Fitting a nanobody to an archaeal glutaredoxin domain

How can a binder cover exposed nonpolar side chains while accommodating the charges beside them? This site on a glutaredoxin domain-containing protein from a Thorarchaeota archaeon mixes leucine, valine, methionine and proline with glutamate and lysine, whose charges are costly to bury without partners.

The target sequence is MPIGQPFQNLYQQRSSQILQPIRRENVAAVARTEIYTAPECPHSKALKEFLNENKIPYDEKCVLTSPETLGELKEVSGQMAVPVTVIEGEAFVGFDRRAQRRIKRKLGV

The starting nanobody (VHH) is DVQLQASGGGSVQAGGSLRLSCVASQNINDDFLVGWYRQVPGSQRERVALILAELPFPAGSVEGRFTISRDNAKNSIYLQMNNLKPEDSAVYYCRAIESSDYWGQGTQVTVSS

In silico complex, binder last:
């Protein structure tokens, strides 16, 4: 984990400062990884452990909470499956060995 | 518009079993997140179990005792409830979610000591 809870601070600063004009060092890389998960899902847990171990910040959305989040899942991945990792607009479905390799390559880890 | 009809509730002694059924008025395919919630008077509805496509997500309090399933060909959602406890007593509501949020009318489950 980089510093404490920087993602909450980055979110607040995005609404007040980061958006314009943004220098490159002010761009929050953390906001570029989103994951769609469900509670009691072993692959969702494994994905989070992997991201935490590699210090990759992410925003988590639980698909069981609302029609809006469920609709997002279908739109970004085309499947009703969890987990889904979205990095720079590209969706990676699941967390089997193939998905994990592709995610590692996308993240540079 | 989807209408949901829940049934199968009733009174049982602790340790008993019940099977809830919910029938939808229209086709429910795998794009629908479907499942069951329950409510005791004075509390908010709580998730019991949902199923996303073929993947069940039971709440921790019922894992191992309740099994959710769906049969898309019959537009039906089921909850098999085993080893029932008094704290499982509630009105059980089925729910179907896609672009809109649909609820059934509920079926009462009463588990006595």
């Amino acid at each position: 984990m980089p510093i404490g809870q920087p993602f909450q601070n980055l979110y607040q600063q995005r609404s007040s400062q980061i958006l314009q004009p943004i220098r490159r060092e002010n761009v929050a890389a953390v906001a570029r990884t989103e994951i769609y998960t469900a509670p009691e899902c072993p692959h969702s847990k494994a994905l989070k452990e992997f991201l935490n171990e590699n210090k990759i910040p992410y925003d988590e959305k639980c698909v069981l909470t609302s029609p809006e989040t469920l609709g997002e899942l279908k739109e970004v991945s085309g499947q009703m499956a969890v987990p889904v990792t979205v990095i720079e607009g590209e969706a990676f479905v699941g967390f089997d060995r193939r998905a994990q390799r592709r995610i590692k390559r996308k993240l540079g880890v | 518009d989807v209408q949901l009809q829940a049934s199968g509730g009733g009174s049982v002694q602790a340790g008993g079993s019940l099977r809830l059924s919910c029938v939808a008025s229209q086709n429910i395919n795998d794009d629908f997140l479907v499942g069951w919630y329950r409510q005791v008077p004075g509390s908010q509805r709580e998730r019991v179990a949902l199923i996303l496509a073929e993947l069940p997500f039971p709440a921790g309090s019922v894992e191992g005792r309740f099994t959710i399933s769906r049969d898309n060909a019959k537009n039906s959602i089921y909850l098999q409830m085993n080893n029932l406890k008094p704290e499982d007593s509630a009105v059980y509501y089925c729910r179907a979610i896609e672009s809109s949020d649909y609820w059934g009318q509920g079926t009462q489950v009463t588990v006595s000591s």

Every structure and binding outcome here comes from computation, not experiment. Numbering runs sequentially along each chain and follows no antibody scheme. Mutations are always in the nanobody, and each mutant is built from and compared with the working design, the best so far.

What happens with asparagine in place of Asp31 and alanine in place of Asp101? Asp31, in the CDR1 loop, forms a salt bridge with target Lys74, while Asp101, in CDR3, grazes target Pro67.

Prediction: Modelled binding is about level, and the starting design stays. Asn31 hydrogen-bonds to Lys74 and Ala101 still grazes Pro67, suggesting that neither negative charge is essential.

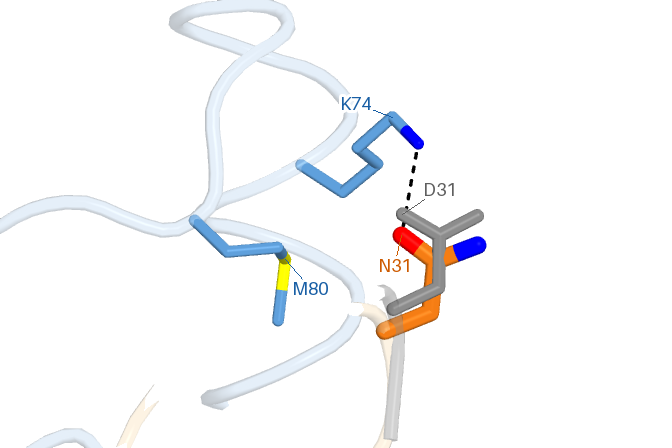
Asparagine (orange) in place of Asp31 (gray), with target Lys74 and Met80 in blue. Dashes in these pictures mark polar contacts in a single prediction; the text counts only contacts that most of the models share.

How does leucine fare in place of Ile97, a CDR3 residue resting on target Pro67 and Leu70?

Prediction: The model finds little difference, so Ile97 remains. Leu97 additionally reaches target Leu64 and Ser66, but binder Phe57 leaves target Ala38 and Leu64, among other shifts. Gains and losses may cancel.

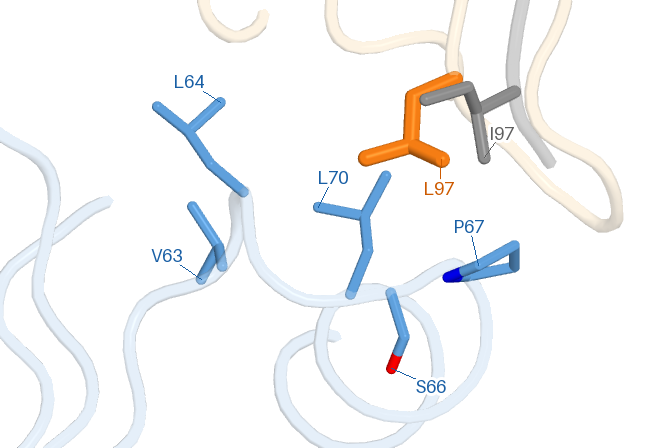
Leucine in place of Ile97, with target Leu64, Ser66, Pro67 and Leu70.

What follows from arginine in place of Leu50 and aspartate in place of Ser99? Leu50, in CDR2, lies against target Leu64, and Ser99, in CDR3, brushes target Pro67.

Prediction: This mutant is far less likely to bind, by the model, which cannot place it reliably. A charge against nonpolar Leu64 is a plausible cause, though either mutation could contribute.

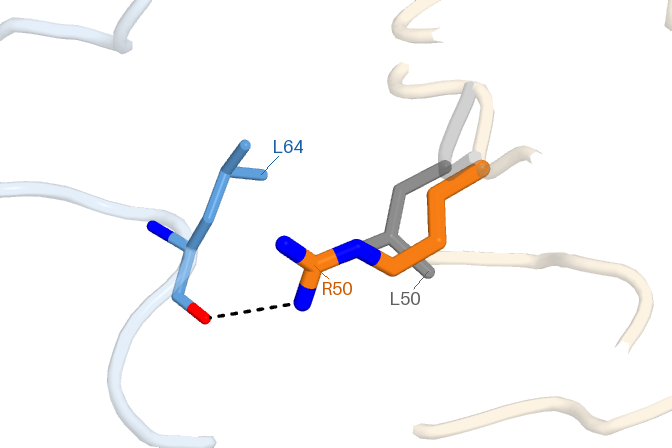
Arginine in place of Leu50, with target Leu64.

In CDR1, Asp30 skims target Met80 and Asp31 pairs with target Lys74. What comes of serine in place of Asp30 and valine in place of Asp31?

Prediction: The pair is predicted to diminish binding sharply, and no dependable complex emerges. Unlike aspartate or asparagine, valine offers Lys74 no side-chain hydrogen bond, which may matter, but its effect cannot be separated from the serine's.

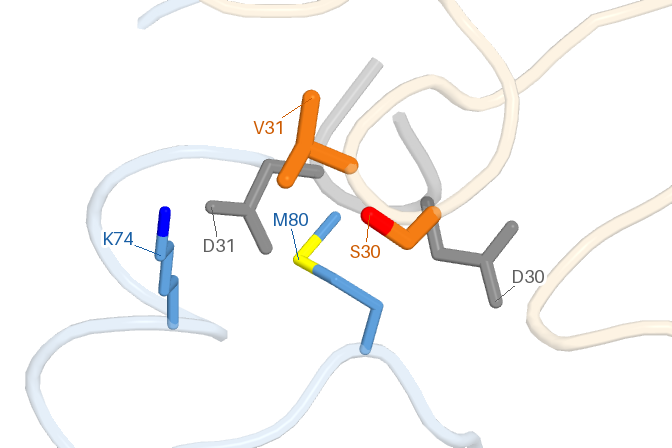
Serine and valine in place of Asp30 and Asp31, with target Lys74 and Met80.

What does isoleucine do in place of Leu33, the CDR1 residue covering target Leu64 and Leu70?

Prediction: It comes out ahead in the model and enters the working design. Ile33 keeps both contacts and adds target Val63, while binder Asp31 trades its salt bridge to Lys74 for a backbone hydrogen bond. Branching nearer the backbone seems to fit this nonpolar patch better.

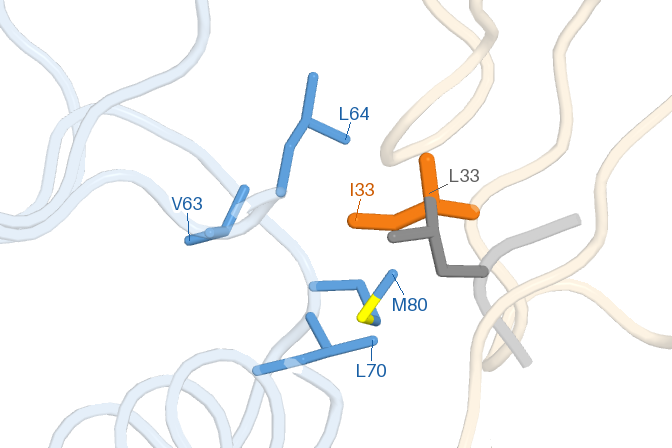
Isoleucine in place of Leu33, with target Val63, Leu64, Leu70 and Met80.

How about serine in place of Glu54 and glycine in place of Glu98? Glu54, in CDR2, has no lasting target contact, whereas Glu98, in CDR3, forms a salt bridge with target Lys74.

Prediction: Together they are predicted to boost binding, and both are kept. Gly98 only grazes target Pro67 and Leu70, but neighboring Ile97 gains target Leu64. The loop may settle well enough to offset the lost salt bridge, although neither mutation can be credited alone.

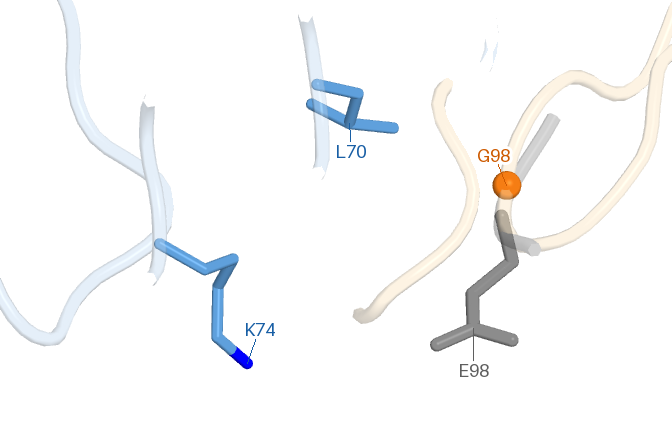
Glycine in place of Glu98, with target Leu70 and Lys74.

Ser100, in CDR3, lightly touches target Pro67. What is the effect of glycine in its place?

Prediction: By the model, the mutant is more likely to bind, and it becomes the working design. The contacts are unchanged and do not explain why. Glycine may let the loop turn more easily.

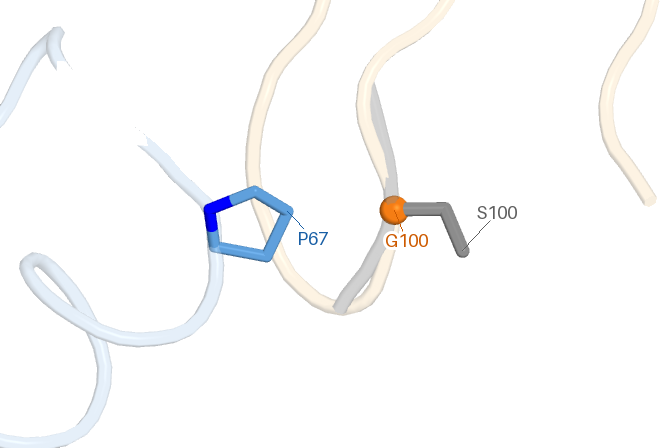
Glycine in place of Ser100, with target Pro67.

What happens with tryptophan in place of Ile33, which sits against target Val63, Leu64 and Leu70?

Prediction: The mutant falls far behind in the model, with no trustworthy placement on the target. The indole ring is probably too large for a space that suits leucine or isoleucine.

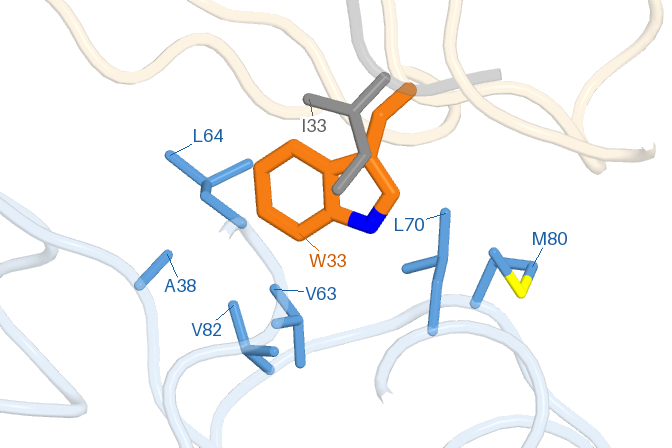
Tryptophan in place of Ile33, with target Val63, Leu64, Leu70 and Met80.

How does valine fare in place of Ser99, at the edge of target Pro67?

Prediction: Expected binding hardly moves, and Ser99 stays. Valine also just brushes Pro67, so its nonpolar surface probably goes unused.

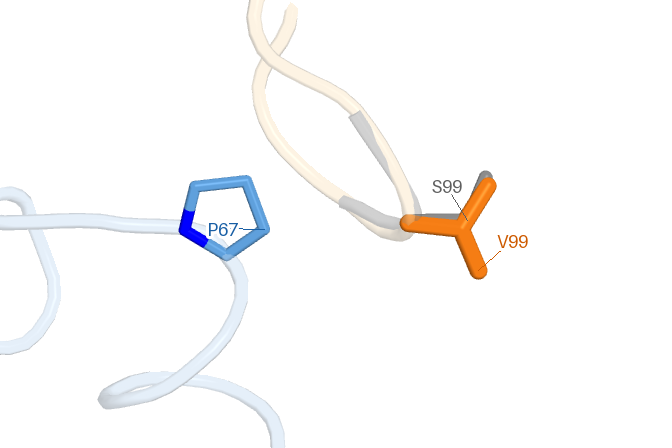
Valine in place of Ser99, with target Pro67.

What results from phenylalanine in place of Ile33 and leucine in place of Phe57? Ile33 meets target Val63, Leu64 and Leu70, while Phe57, in CDR2, covers target Glu40, Cys41 and Val82.

Prediction: Binding is predicted to diminish, and neither mutation is kept. Phe33 adds target Met80, but Leu57 loses Val82, and binder Leu52 and Ala53 lose target Ala81 and Met80, respectively. The new ring may crowd CDR2, or the old ring may be missed.

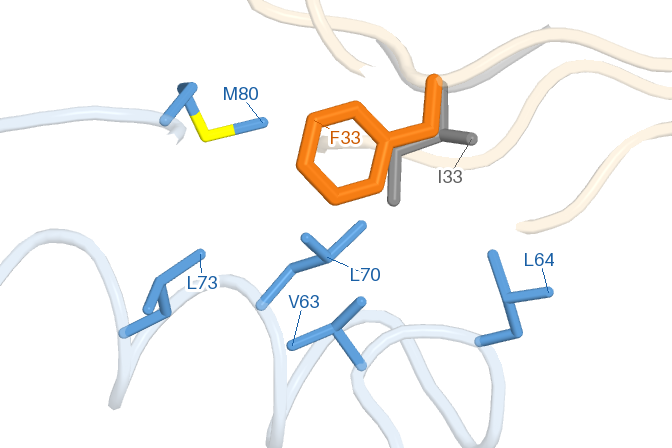
Phenylalanine in place of Ile33, with target Val63, Leu64, Leu70 and Met80.

Asp30 skims target Met80, and Arg95, in CDR3, hydrogen-bonds to the backbone of target Leu64. What follows from histidine in place of Asp30 and tyrosine in place of Arg95?

Prediction: The model rates this mutant much less likely to bind. It sits differently on the target, with His30 making no stable contact and Tyr95 merely grazing Pro67 and Leu70. The lost hydrogen bond may have helped orient the nanobody, though the histidine could share the blame.

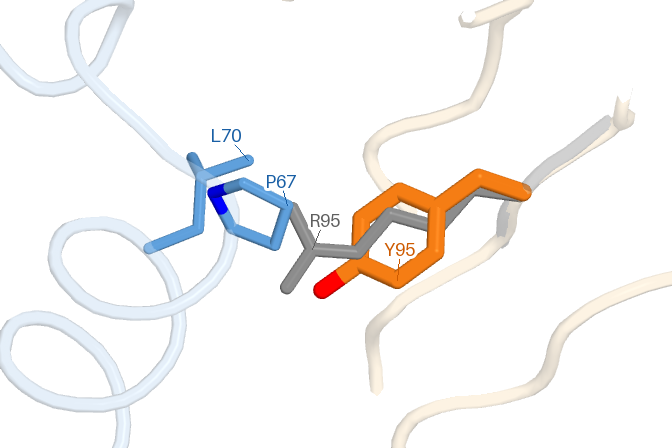
Tyrosine in place of Arg95, with target Pro67 and Leu70 and the old binder overlaid on the new pose.

What does leucine do in place of Gly100, which lies in light contact with target Pro67?

Prediction: It comes out behind in the model. Leu100 still only brushes Pro67, while binder Ala53 loses target Met80 and binder Phe57 loses target Val82. With glycine ahead of both serine and leucine, small size or flexibility seems useful here.

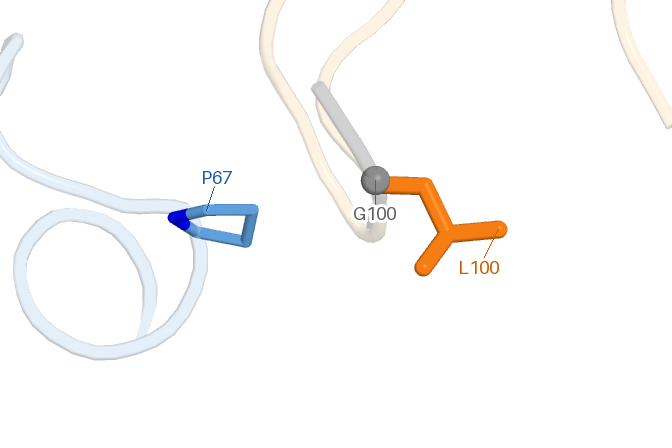
Leucine in place of Gly100, with target Pro67.

How about glycine in place of Asp30, which grazes target Met80, and glutamine in place of Leu50, which rests on target Leu64?

Prediction: Modelled binding diminishes. Gly30 still grazes Met80, and Gln50 leaves Leu64 to hydrogen-bond with the backbone of target Pro39. Binder Ala53 and Phe57 again lose Met80 and Val82. The polar bond may be a poor exchange for nonpolar packing, though glycine's share is unknown.

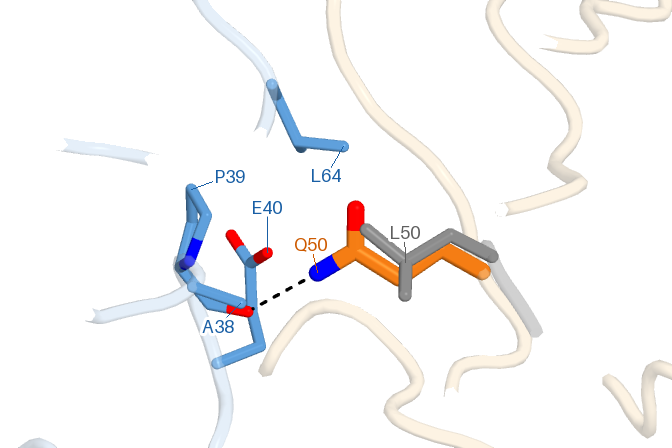
Glutamine in place of Leu50, with target Ala38, Pro39, Glu40 and Leu64.

What comes of aspartate in place of Ala53 and tryptophan in place of Arg95? Ala53, in CDR2, lies against target Met80, and Arg95 bonds to the backbone of target Leu64.

Prediction: A large drop in binding is expected, and the model settles on no reliable arrangement. A charge beside methionine, a bulky ring displacing arginine's hydrogen bond, or both could be responsible.

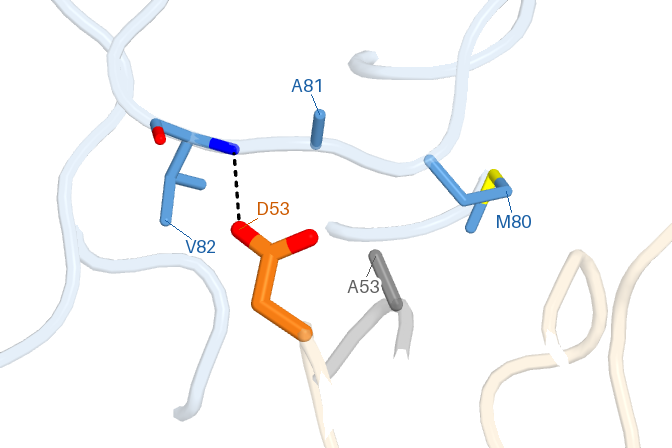
Aspartate in place of Ala53, with target Met80, Ala81 and Val82.

What happens with proline in place of Gly98 and threonine in place of Ser99? Both old residues brush target Pro67, and Gly98 also skims target Leu70.

Prediction: The mutant comes out far behind in the model, its position uncertain. Since position 99 tolerates valine, which is shaped like threonine, suspicion falls on proline constraining the loop.

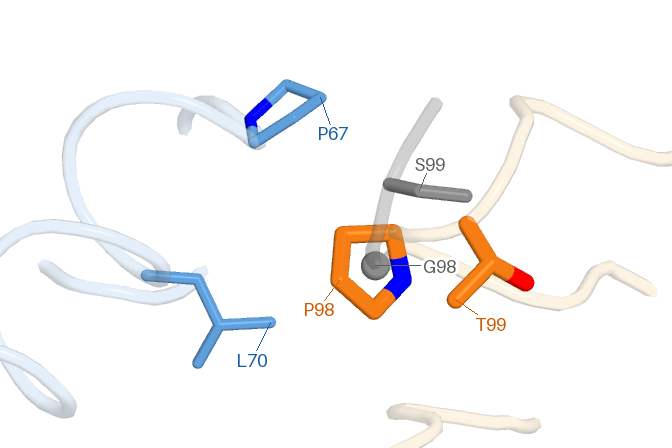
Proline and threonine in place of Gly98 and Ser99, with target Pro67 and Leu70.

How does proline fare in place of Leu50, the partner of target Leu64?

Prediction: It is predicted to diminish binding greatly. Pro50 keeps no consistent target contact, although binder Pro58 now meets target Pro42. Proline may distort the backbone and, like arginine and glutamine, probably cannot reproduce leucine's nonpolar fit.

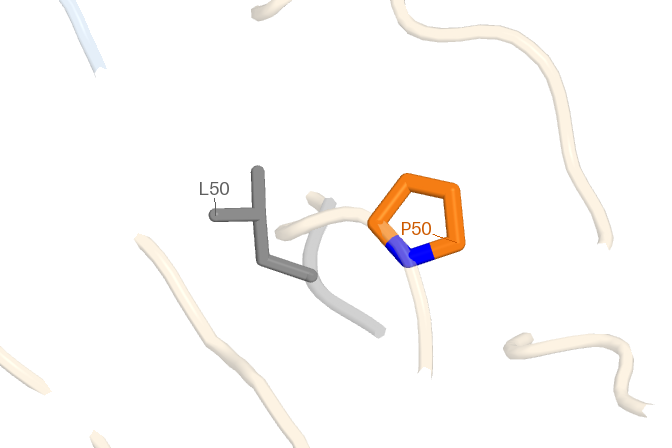
Proline in place of Leu50, with the old binder overlaid on the new pose.

In CDR2, Leu52 rests on target Met80, Ala81 and Val82, and Ala53 on Met80. What results from isoleucine in place of Leu52 and glycine in place of Ala53?

Prediction: The pair comes out ahead in the model and is kept. Ile52 only grazes target Ala38, Val63, Met80 and Val82, and Gly53 skims Met80, but binder Ile33 now presses against that methionine. The two mutations may jointly make room for this contact.

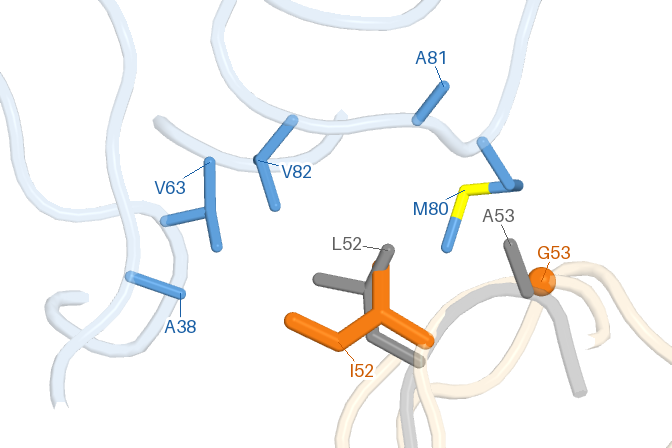
Isoleucine and glycine in place of Leu52 and Ala53, with target Ala38, Val63, Met80, Ala81 and Val82.

This mutant is the best design overall, carrying Ile33, Ile52, Gly53, Ser54, Gly98 and Gly100. It comes out far ahead of the start in the prediction, with a confidently modelled interface.

Its sequence is DVQLQASGGGSVQAGGSLRLSCVASQNINDDFIVGWYRQVPGSQRERVALIIGSLPFPAGSVEGRFTISRDNAKNSIYLQMNNLKPEDSAVYYCRAIGSGDYWGQGTQVTVSS

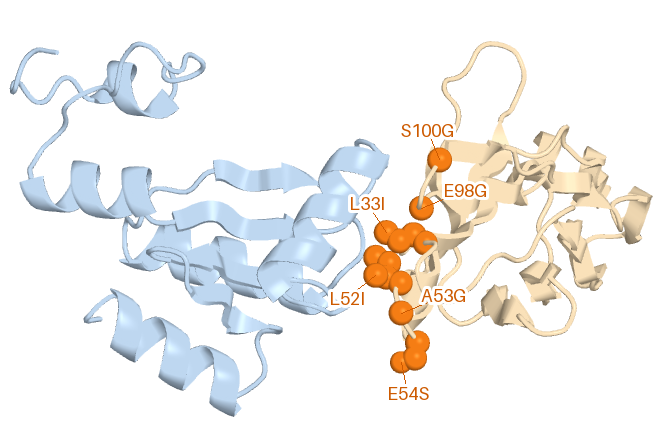
The final complex, with the target pale blue, the binder pale orange and side chains that differ from the start as orange spheres.

The predictions favor medium-sized aliphatic side chains over the target's nonpolar patch. Binder Ile33, Leu50 and Ile97 converge on target Leu64, with Ile33 also covering Val63, Leu70 and Met80. Nearby, the ring of binder Phe57 lies on target Glu40, Cys41 and Pro42. Polar partners complete the interface: framework Arg47 pairs with target Glu40, binder Arg95 bonds to the backbone of target Leu64, and binder Asp31 pairs with target Lys74, where asparagine also appears acceptable.

In the loops, the predictions favor glycine at binder position 100 and, within paired mutations, at 53 and 98. They disfavor tryptophan at 33, proline at 50 and leucine at 100. On the weaker evidence of double mutants, they also argue against phenylalanine at 33, polar side chains at 50, valine at 31, aromatic rings at 95 and proline at 98.